The nanobody covered one flank of a BolA family protein from Dictyostelia: a helix, the short loop after it and the strand that follows. The patch mixes exposed hydrophobic side chains with charges of both signs. All structures and binding outcomes here were computed, and none was checked by experiment.

Target sequence: MQRSFKSLSSLGNQYLKRSFSTASDDAKGNKIRSLLVDQLKPISLDVIDMSGGCGSMYRIDIVSEEFKGKSILNQHRQVNSILKDVIPSLHGLTLNTKAPSTQE

Starting nanobody: QVQLQESGGGLVQPGGSLRLSCAASGLISDIEIWSWYRQAPGKERELVATTTSLGGRTQYADSVKGRFTISRDNAKNTVSLQMNSLKPEDTAVYYCNLRAMRGTRLEAYWGQGTQVTVSS

This is the structural model for those sequences.
Amino acid sequence: MQRSFKSLSSLGNQYLKRSFSTASDDAKGNKIRSLLVDQLKPISLDVIDMSGGCGSMYRIDIVSEEFKGKSILNQHRQVNSILKDVIPSLHGLTLNTKAPSTQE
Amino acid sequence: QVQLQESGGGLVQPGGSLRLSCAASGLISDIEIWSWYRQAPGKERELVATTTSLGGRTQYADSVKGRFTISRDNAKNTVSLQMNSLKPEDTAVYYCNLRAMRGTRLEAYWGQGTQVTVSS
């Protein structure tokens, strides 16, 4: 949740838990993030709401060891399976999946 | 800003045990992956153990299964690695790694490492 209107705010309140818990402002994005982190333990992940905060279109950039040896199609199928309960509520989903380099 | 500090390394004889700890300070996320990695001289860094904060899913390298246990203390923001039945091939620098959501992106943090030496 990035909408702290008054910042402020907050002097002394530098440990704000609401940006790390399920905030209503991006509840669907947070569900996507938690499912992917738990199931794929990604090396990197970025989940971006492309709908201006409406929660209807997302881009997902993800790198995971679980994708090694899989075609791009099968990597996408794995993500779609993990997100099966979320995808019906989306108007769009863009996936950029990648296995890590073997020379890491 | 998250900072990680490992402790608990040292010299131990084969068959012995050590417990490593890693403490995190700074801002914490509910969506986290904690891992221990190790790097022996002349070798690439390898994953040893990992656990997730939400699902509690653990994974271990085959070479340590049954001997090492990763555990987490949410109240103290620490992760530990109990290492039993240690072998000379476990000799390495062990690194704590945390990946945590910051905004839309997962960010990685590394500790400085602690030496474990197993020798007679």

Both chains are numbered sequentially, without antibody numbering conventions. In the starting model, CDR1 lay against the target's helix at R33, S34 and V37, CDR2 gathered around its D38 and K41, and CDR3 ran along its strand from I43 to V47. Replacements were all in the nanobody, and each mutant was compared with the parent, the best design up to that point.

## Mutant 1: R57K

R57K in CDR2 was predicted to be harmless. The lysine still lay against the target's D38 but lost arginine's salt bridge to it, and the binder's R99 lost a hydrogen bond to the K41 backbone. Neither bond seemed essential, and the parent was kept.

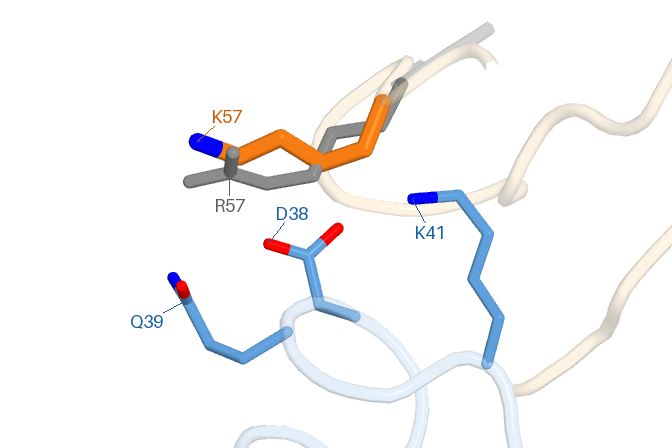
R57K near target D38, Q39 and K41, with the old side chain gray, the new one orange and target residues blue. Only one of the repeated predictions is pictured each time, with dashes for its possible hydrogen bonds; some don't hold up in repeat predictions, and the text doesn't count them.

## Mutant 2: L106A

With L106A in CDR3, predicted affinity was far lower. The leucine had nestled against the target's P42 and L45 while its backbone paired with that of L45. The mutant could not be placed reliably, suggesting that this hydrophobic bulk anchored the loop. Leucine stayed.

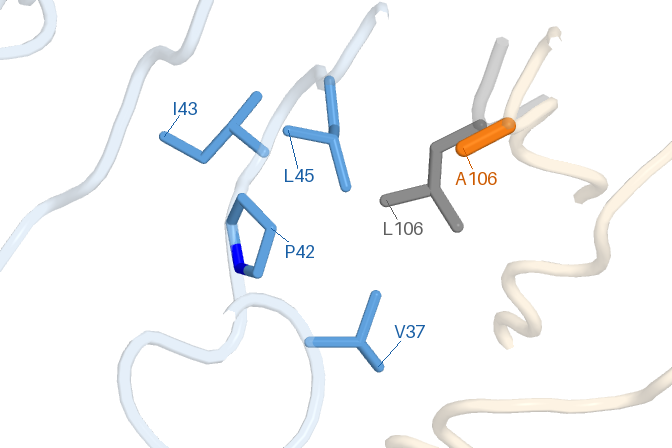
L106A laid onto the parent's pose, with target V37, P42, I43 and L45.

## Mutant 3: G55S

G55S in CDR2 strengthened the modelled interaction. Glycine could reach the target's D38 only through its backbone, whereas serine hydrogen-bonded through its side chain. A small hydroxyl donor suits an exposed carboxylate, which probably explains the gain. This became the parent.

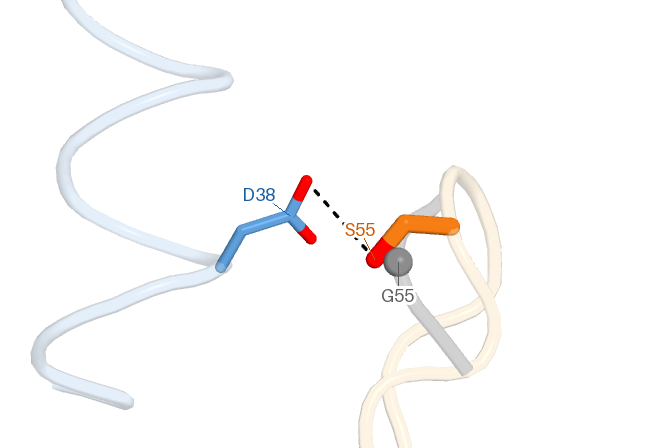
G55S beside target D38.

## Mutant 4: T50D, L54P, R99K

Together, T50D and L54P in CDR2 and R99K in CDR3 were predicted to be helpful. D50 kept threonine's contact with the target's K41 and added a salt bridge. P54 only grazed S34, where leucine had rested, and K99 stayed against I43 but lost the hydrogen bond to the P42 backbone. This mutant alone could not apportion the credit, and all three went forward.

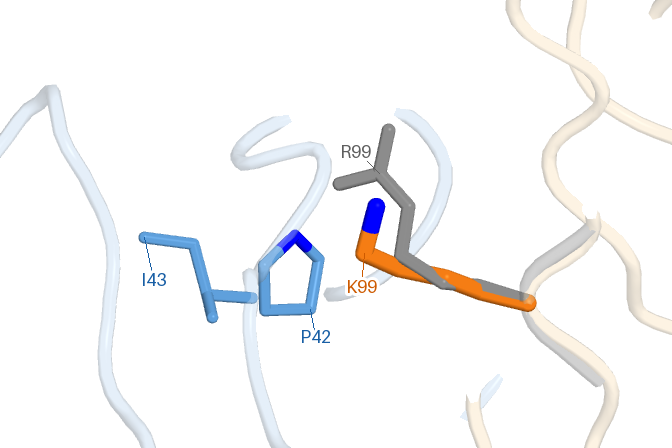
R99K with target P42 and I43, the old binder laid onto the new pose.

## Mutant 5: P54I

Predicted affinity rose with P54I. Where proline had hardly reached the target's helix, isoleucine settled against V37 and D38. The binder's S55 and R57 also gained backbone hydrogen bonds to D38 and K41, respectively. The larger side chain likely seated CDR2 better, and it was retained.

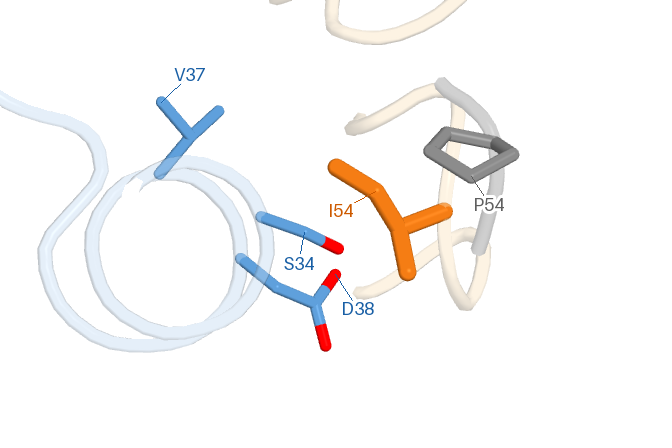
P54I facing target S34, V37 and D38.

## Mutant 6: T52I, R57V, T58Q

The CDR2 combination T52I, R57V and T58Q made the modelled interaction much weaker. In the parent, T52 and R57 had both touched and hydrogen-bonded to the target's D38, while T58 merely brushed K41. The mutant had no dependable pose. Removing both polar partners of D38 at once may have been too much, but no single replacement could be blamed. The set was dropped.

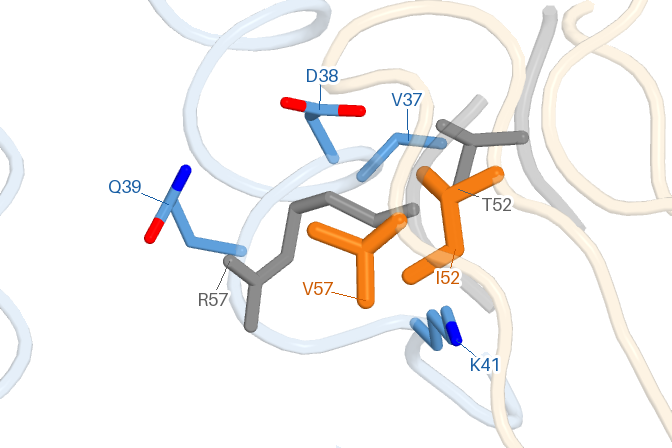
T52I and R57V laid onto the parent's pose, with target V37, D38, Q39 and K41.

## Mutant 7: T58I, K99N, R105Y

T58I in CDR2, with K99N and R105Y in CDR3, was predicted to be very harmful. Position 58 remained marginal, and N99 traded contact with the target's I43 for a hydrogen bond to the P42 backbone. Y105 still touched D46 but could not reproduce arginine's salt bridge, and the binder's T104 lost its packing against V47. The missing charge was a plausible cause, though not isolated here. The parent stood.

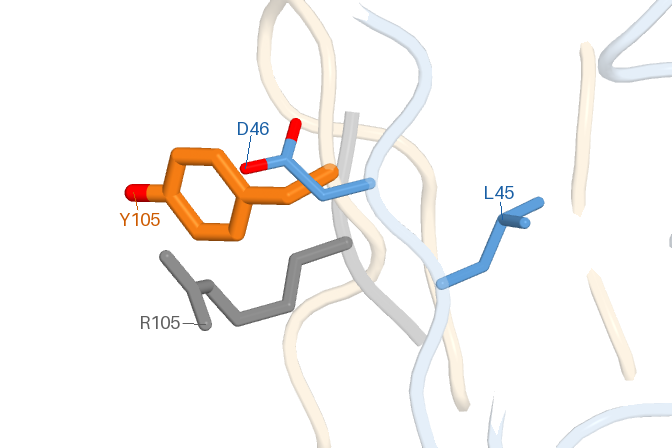
R105Y beside target L45 and D46.

## Mutant 8: D50T

The reversion D50T lowered predicted affinity. Threonine still touched the target's K41, but the salt bridge was gone, and the binder's R57 lost its packing against D38 and its backbone bond to K41. This isolated a benefit of aspartate, probably charge pairing, that had been bundled into mutant 4. D50 stayed.

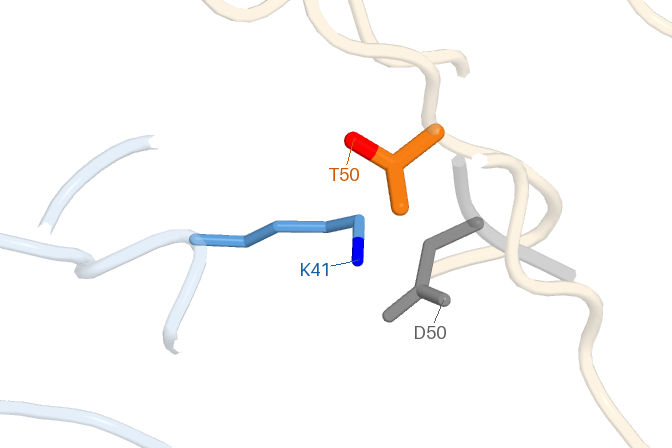
D50T next to target K41.

## Mutant 9: E32N

The modelled interaction got stronger with E32N in CDR1. Both side chains only skimmed the target's V37. Elsewhere, the binder's I54 shifted from V37 to S34, and R57 lost its backbone bond to K41. These contacts did not explain the gain, but the mutant became the parent.

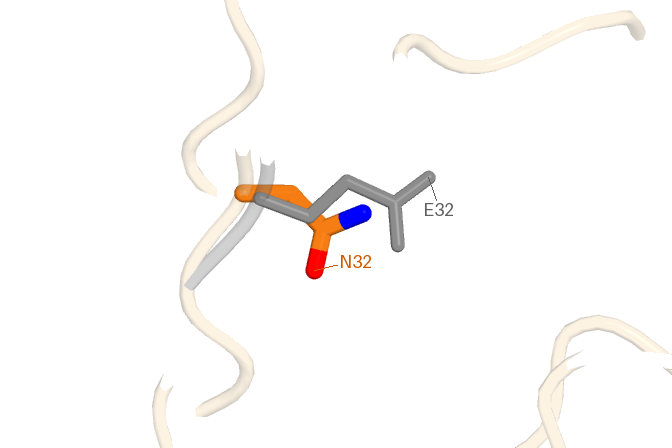
E32N, with no target residue close enough to be drawn.

## Mutant 10: T52I

On its own, T52I was predicted to be harmless. Isoleucine kept threonine's contacts with the target's D38 and K41 but could not hydrogen-bond to D38. The binder's R57 gained a salt bridge to D38 and Q59 a hydrogen bond to K41, perhaps compensating. That made T52I alone an unlikely explanation for mutant 6, although the parent had since changed. Threonine was kept.

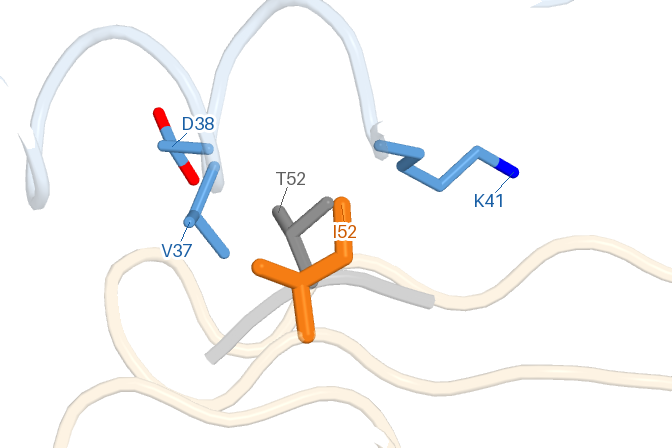
T52I among target V37, D38 and K41.

## Mutant 11: T104K

Predicted affinity fell sharply with T104K in CDR3. Threonine had hydrogen-bonded to the target's D46 and fitted against V47, while lysine preserved only the backbone pairing with V47. Despite its positive charge, it formed no salt bridge with D46, so the site appeared to need a short, well-placed donor. The replacement was discarded.

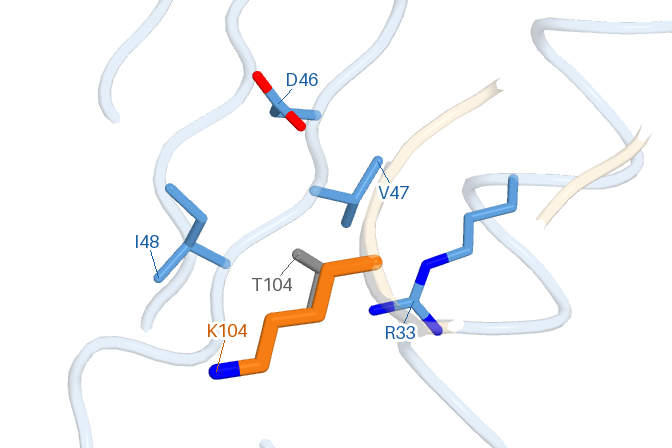
T104K near target R33, D46, V47 and I48.

## Mutant 12: R102S

R102S in CDR3 left predicted affinity about the same. Neither residue made a lasting contact with the target, which probably explains why size and charge mattered so little. The parent was unchanged.

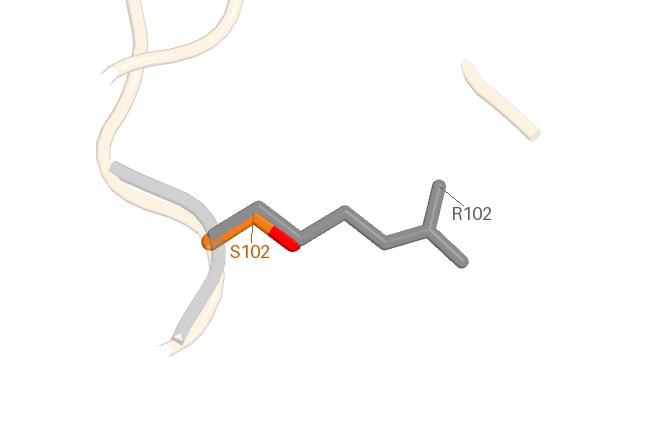
R102S, with no target residue within drawing range.

## Mutant 13: R105G

R105G greatly weakened the modelled interaction. Arginine's packing and salt bridge with the target's D46 gave way to just a backbone hydrogen bond, and the binder's T104 again lost its packing against V47. Glycine may also have loosened the loop, but the losses shared with mutant 7 pointed to the charge pair. Arginine remained.

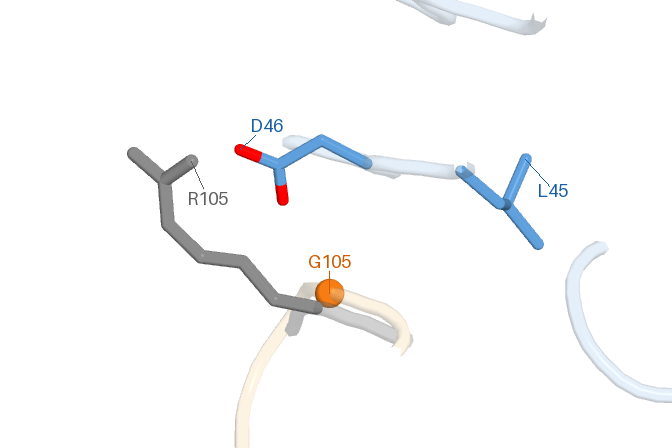
R105G with target L45 and D46, the old binder laid onto the new pose.

## Mutant 14: G56K

G56K in CDR2 was predicted to be harmless. Lysine, like glycine, scarcely reached the target's D38, so its charge found no partner. The neighbouring R57 gained packing against Q39 and a backbone bond to K41 without evident benefit, and glycine was kept.

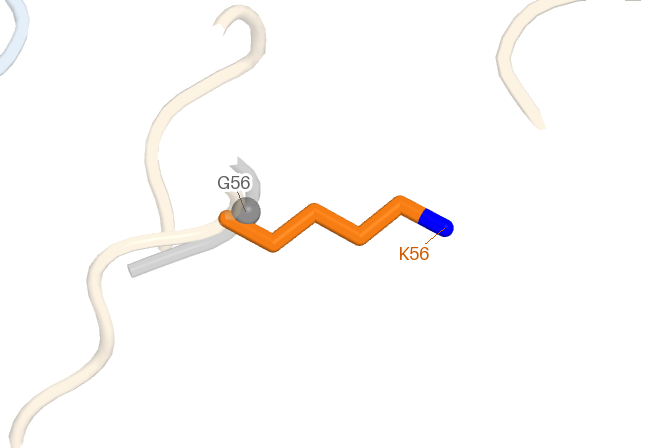
G56K, with no target residue near enough to show.

## Mutant 15: I31P

For I31P in CDR1, predicted affinity was lower. Proline met the same target residues as isoleucine, R33, S34 and V37, while the binder's L106 shifted from P42 to V37. The local contacts offered little explanation, though proline's rigid ring may have altered how the binder sat. Isoleucine stayed.

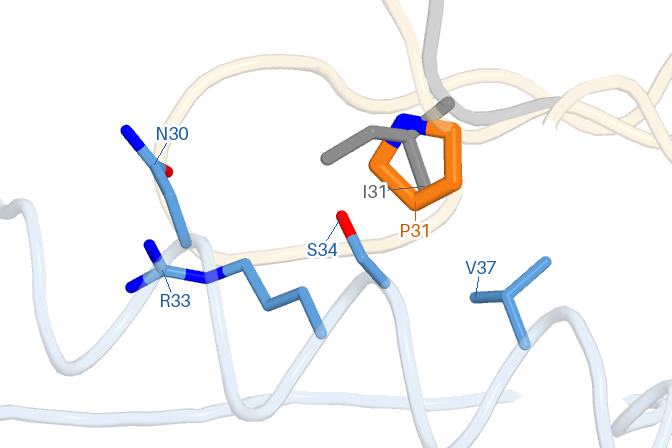
I31P against target N30, R33, S34 and V37.

## Mutant 16: I33L

The modelled interaction held steady with I33L in CDR1. Leucine kept isoleucine's contact with the target's K41 but lost that with V37, which was apparently dispensable. It was not carried forward.

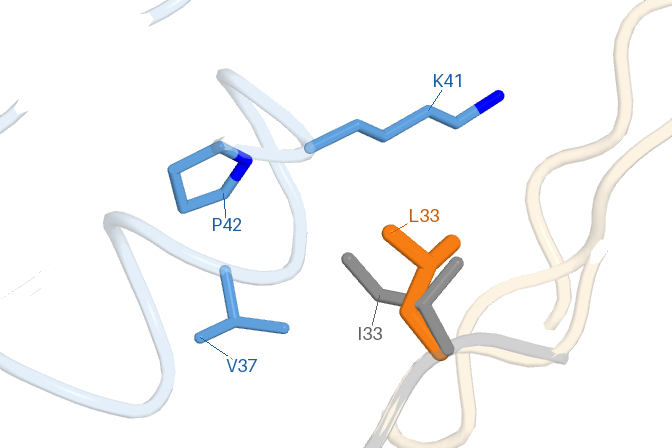
I33L near target V37, K41 and P42.

## Mutant 17: T104I

T104I was predicted to be harmful. Isoleucine kept the backbone pairing with the target's V47 and reached R33 and I48, but lost threonine's hydrogen bond to D46 and its side-chain fit against V47. The new contacts may have made the penalty milder than with lysine, yet both results favored threonine, which was retained.

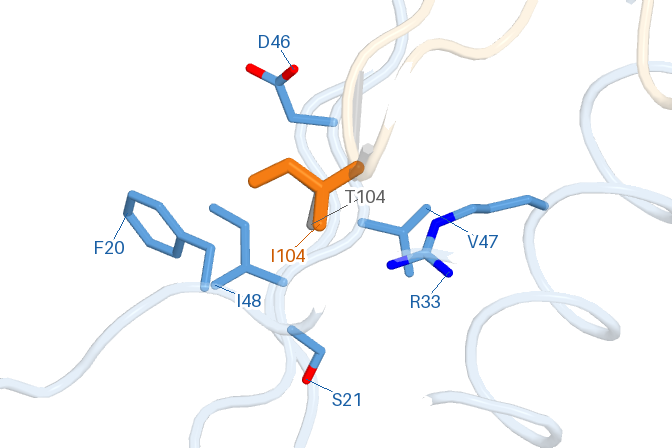
T104I with target R33, D46, V47 and I48 among the surrounding residues.

## The resulting design

Mutant 9 was the best overall, with a confidently modelled interface and much higher predicted affinity than the start. It carried E32N, T50D, L54I, G55S and R99K, the last never tested alone.

Final nanobody: QVQLQESGGGLVQPGGSLRLSCAASGLISDINIWSWYRQAPGKERELVADTTSISGRTQYADSVKGRFTISRDNAKNTVSLQMNSLKPEDTAVYYCNLKAMRGTRLEAYWGQGTQVTVSS

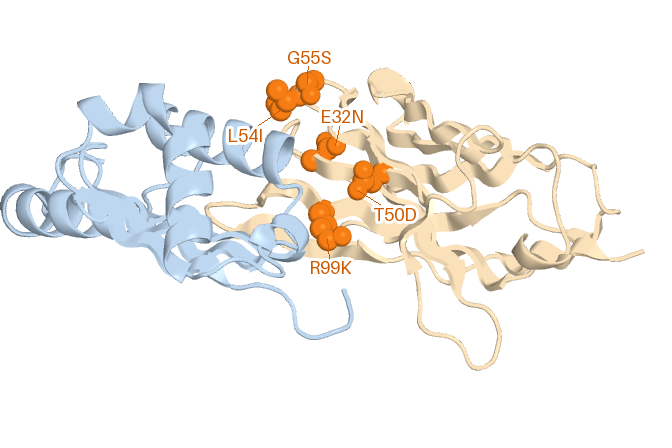
The final complex, with the target pale blue, the binder pale orange and side chains that differ from the start as orange spheres.

Along the target's strand, the predictions favor preserving CDR3's backbone pairing and three binder side chains: a small hydroxyl at 104 for D46 and V47, arginine at 105 for D46, and a bulky hydrophobe at 106 for P42 and L45. In CDR2 they favor an acid at 50 opposite the target's K41, a branched hydrophobe at 54 against the helix, and a small donor at 55 for D38. In CDR1 they prefer isoleucine at 31 and, for unclear reasons, asparagine over glutamate at 32.

Binder positions 33, 52, 56, 57 and 102 each tolerated the replacement tried there alone. The predictions argue against shrinking L106, removing the charge at 50 or 105, enlarging T104 and placing proline at 31, and, less certainly, against stripping several polar partners from the target's D38 at once.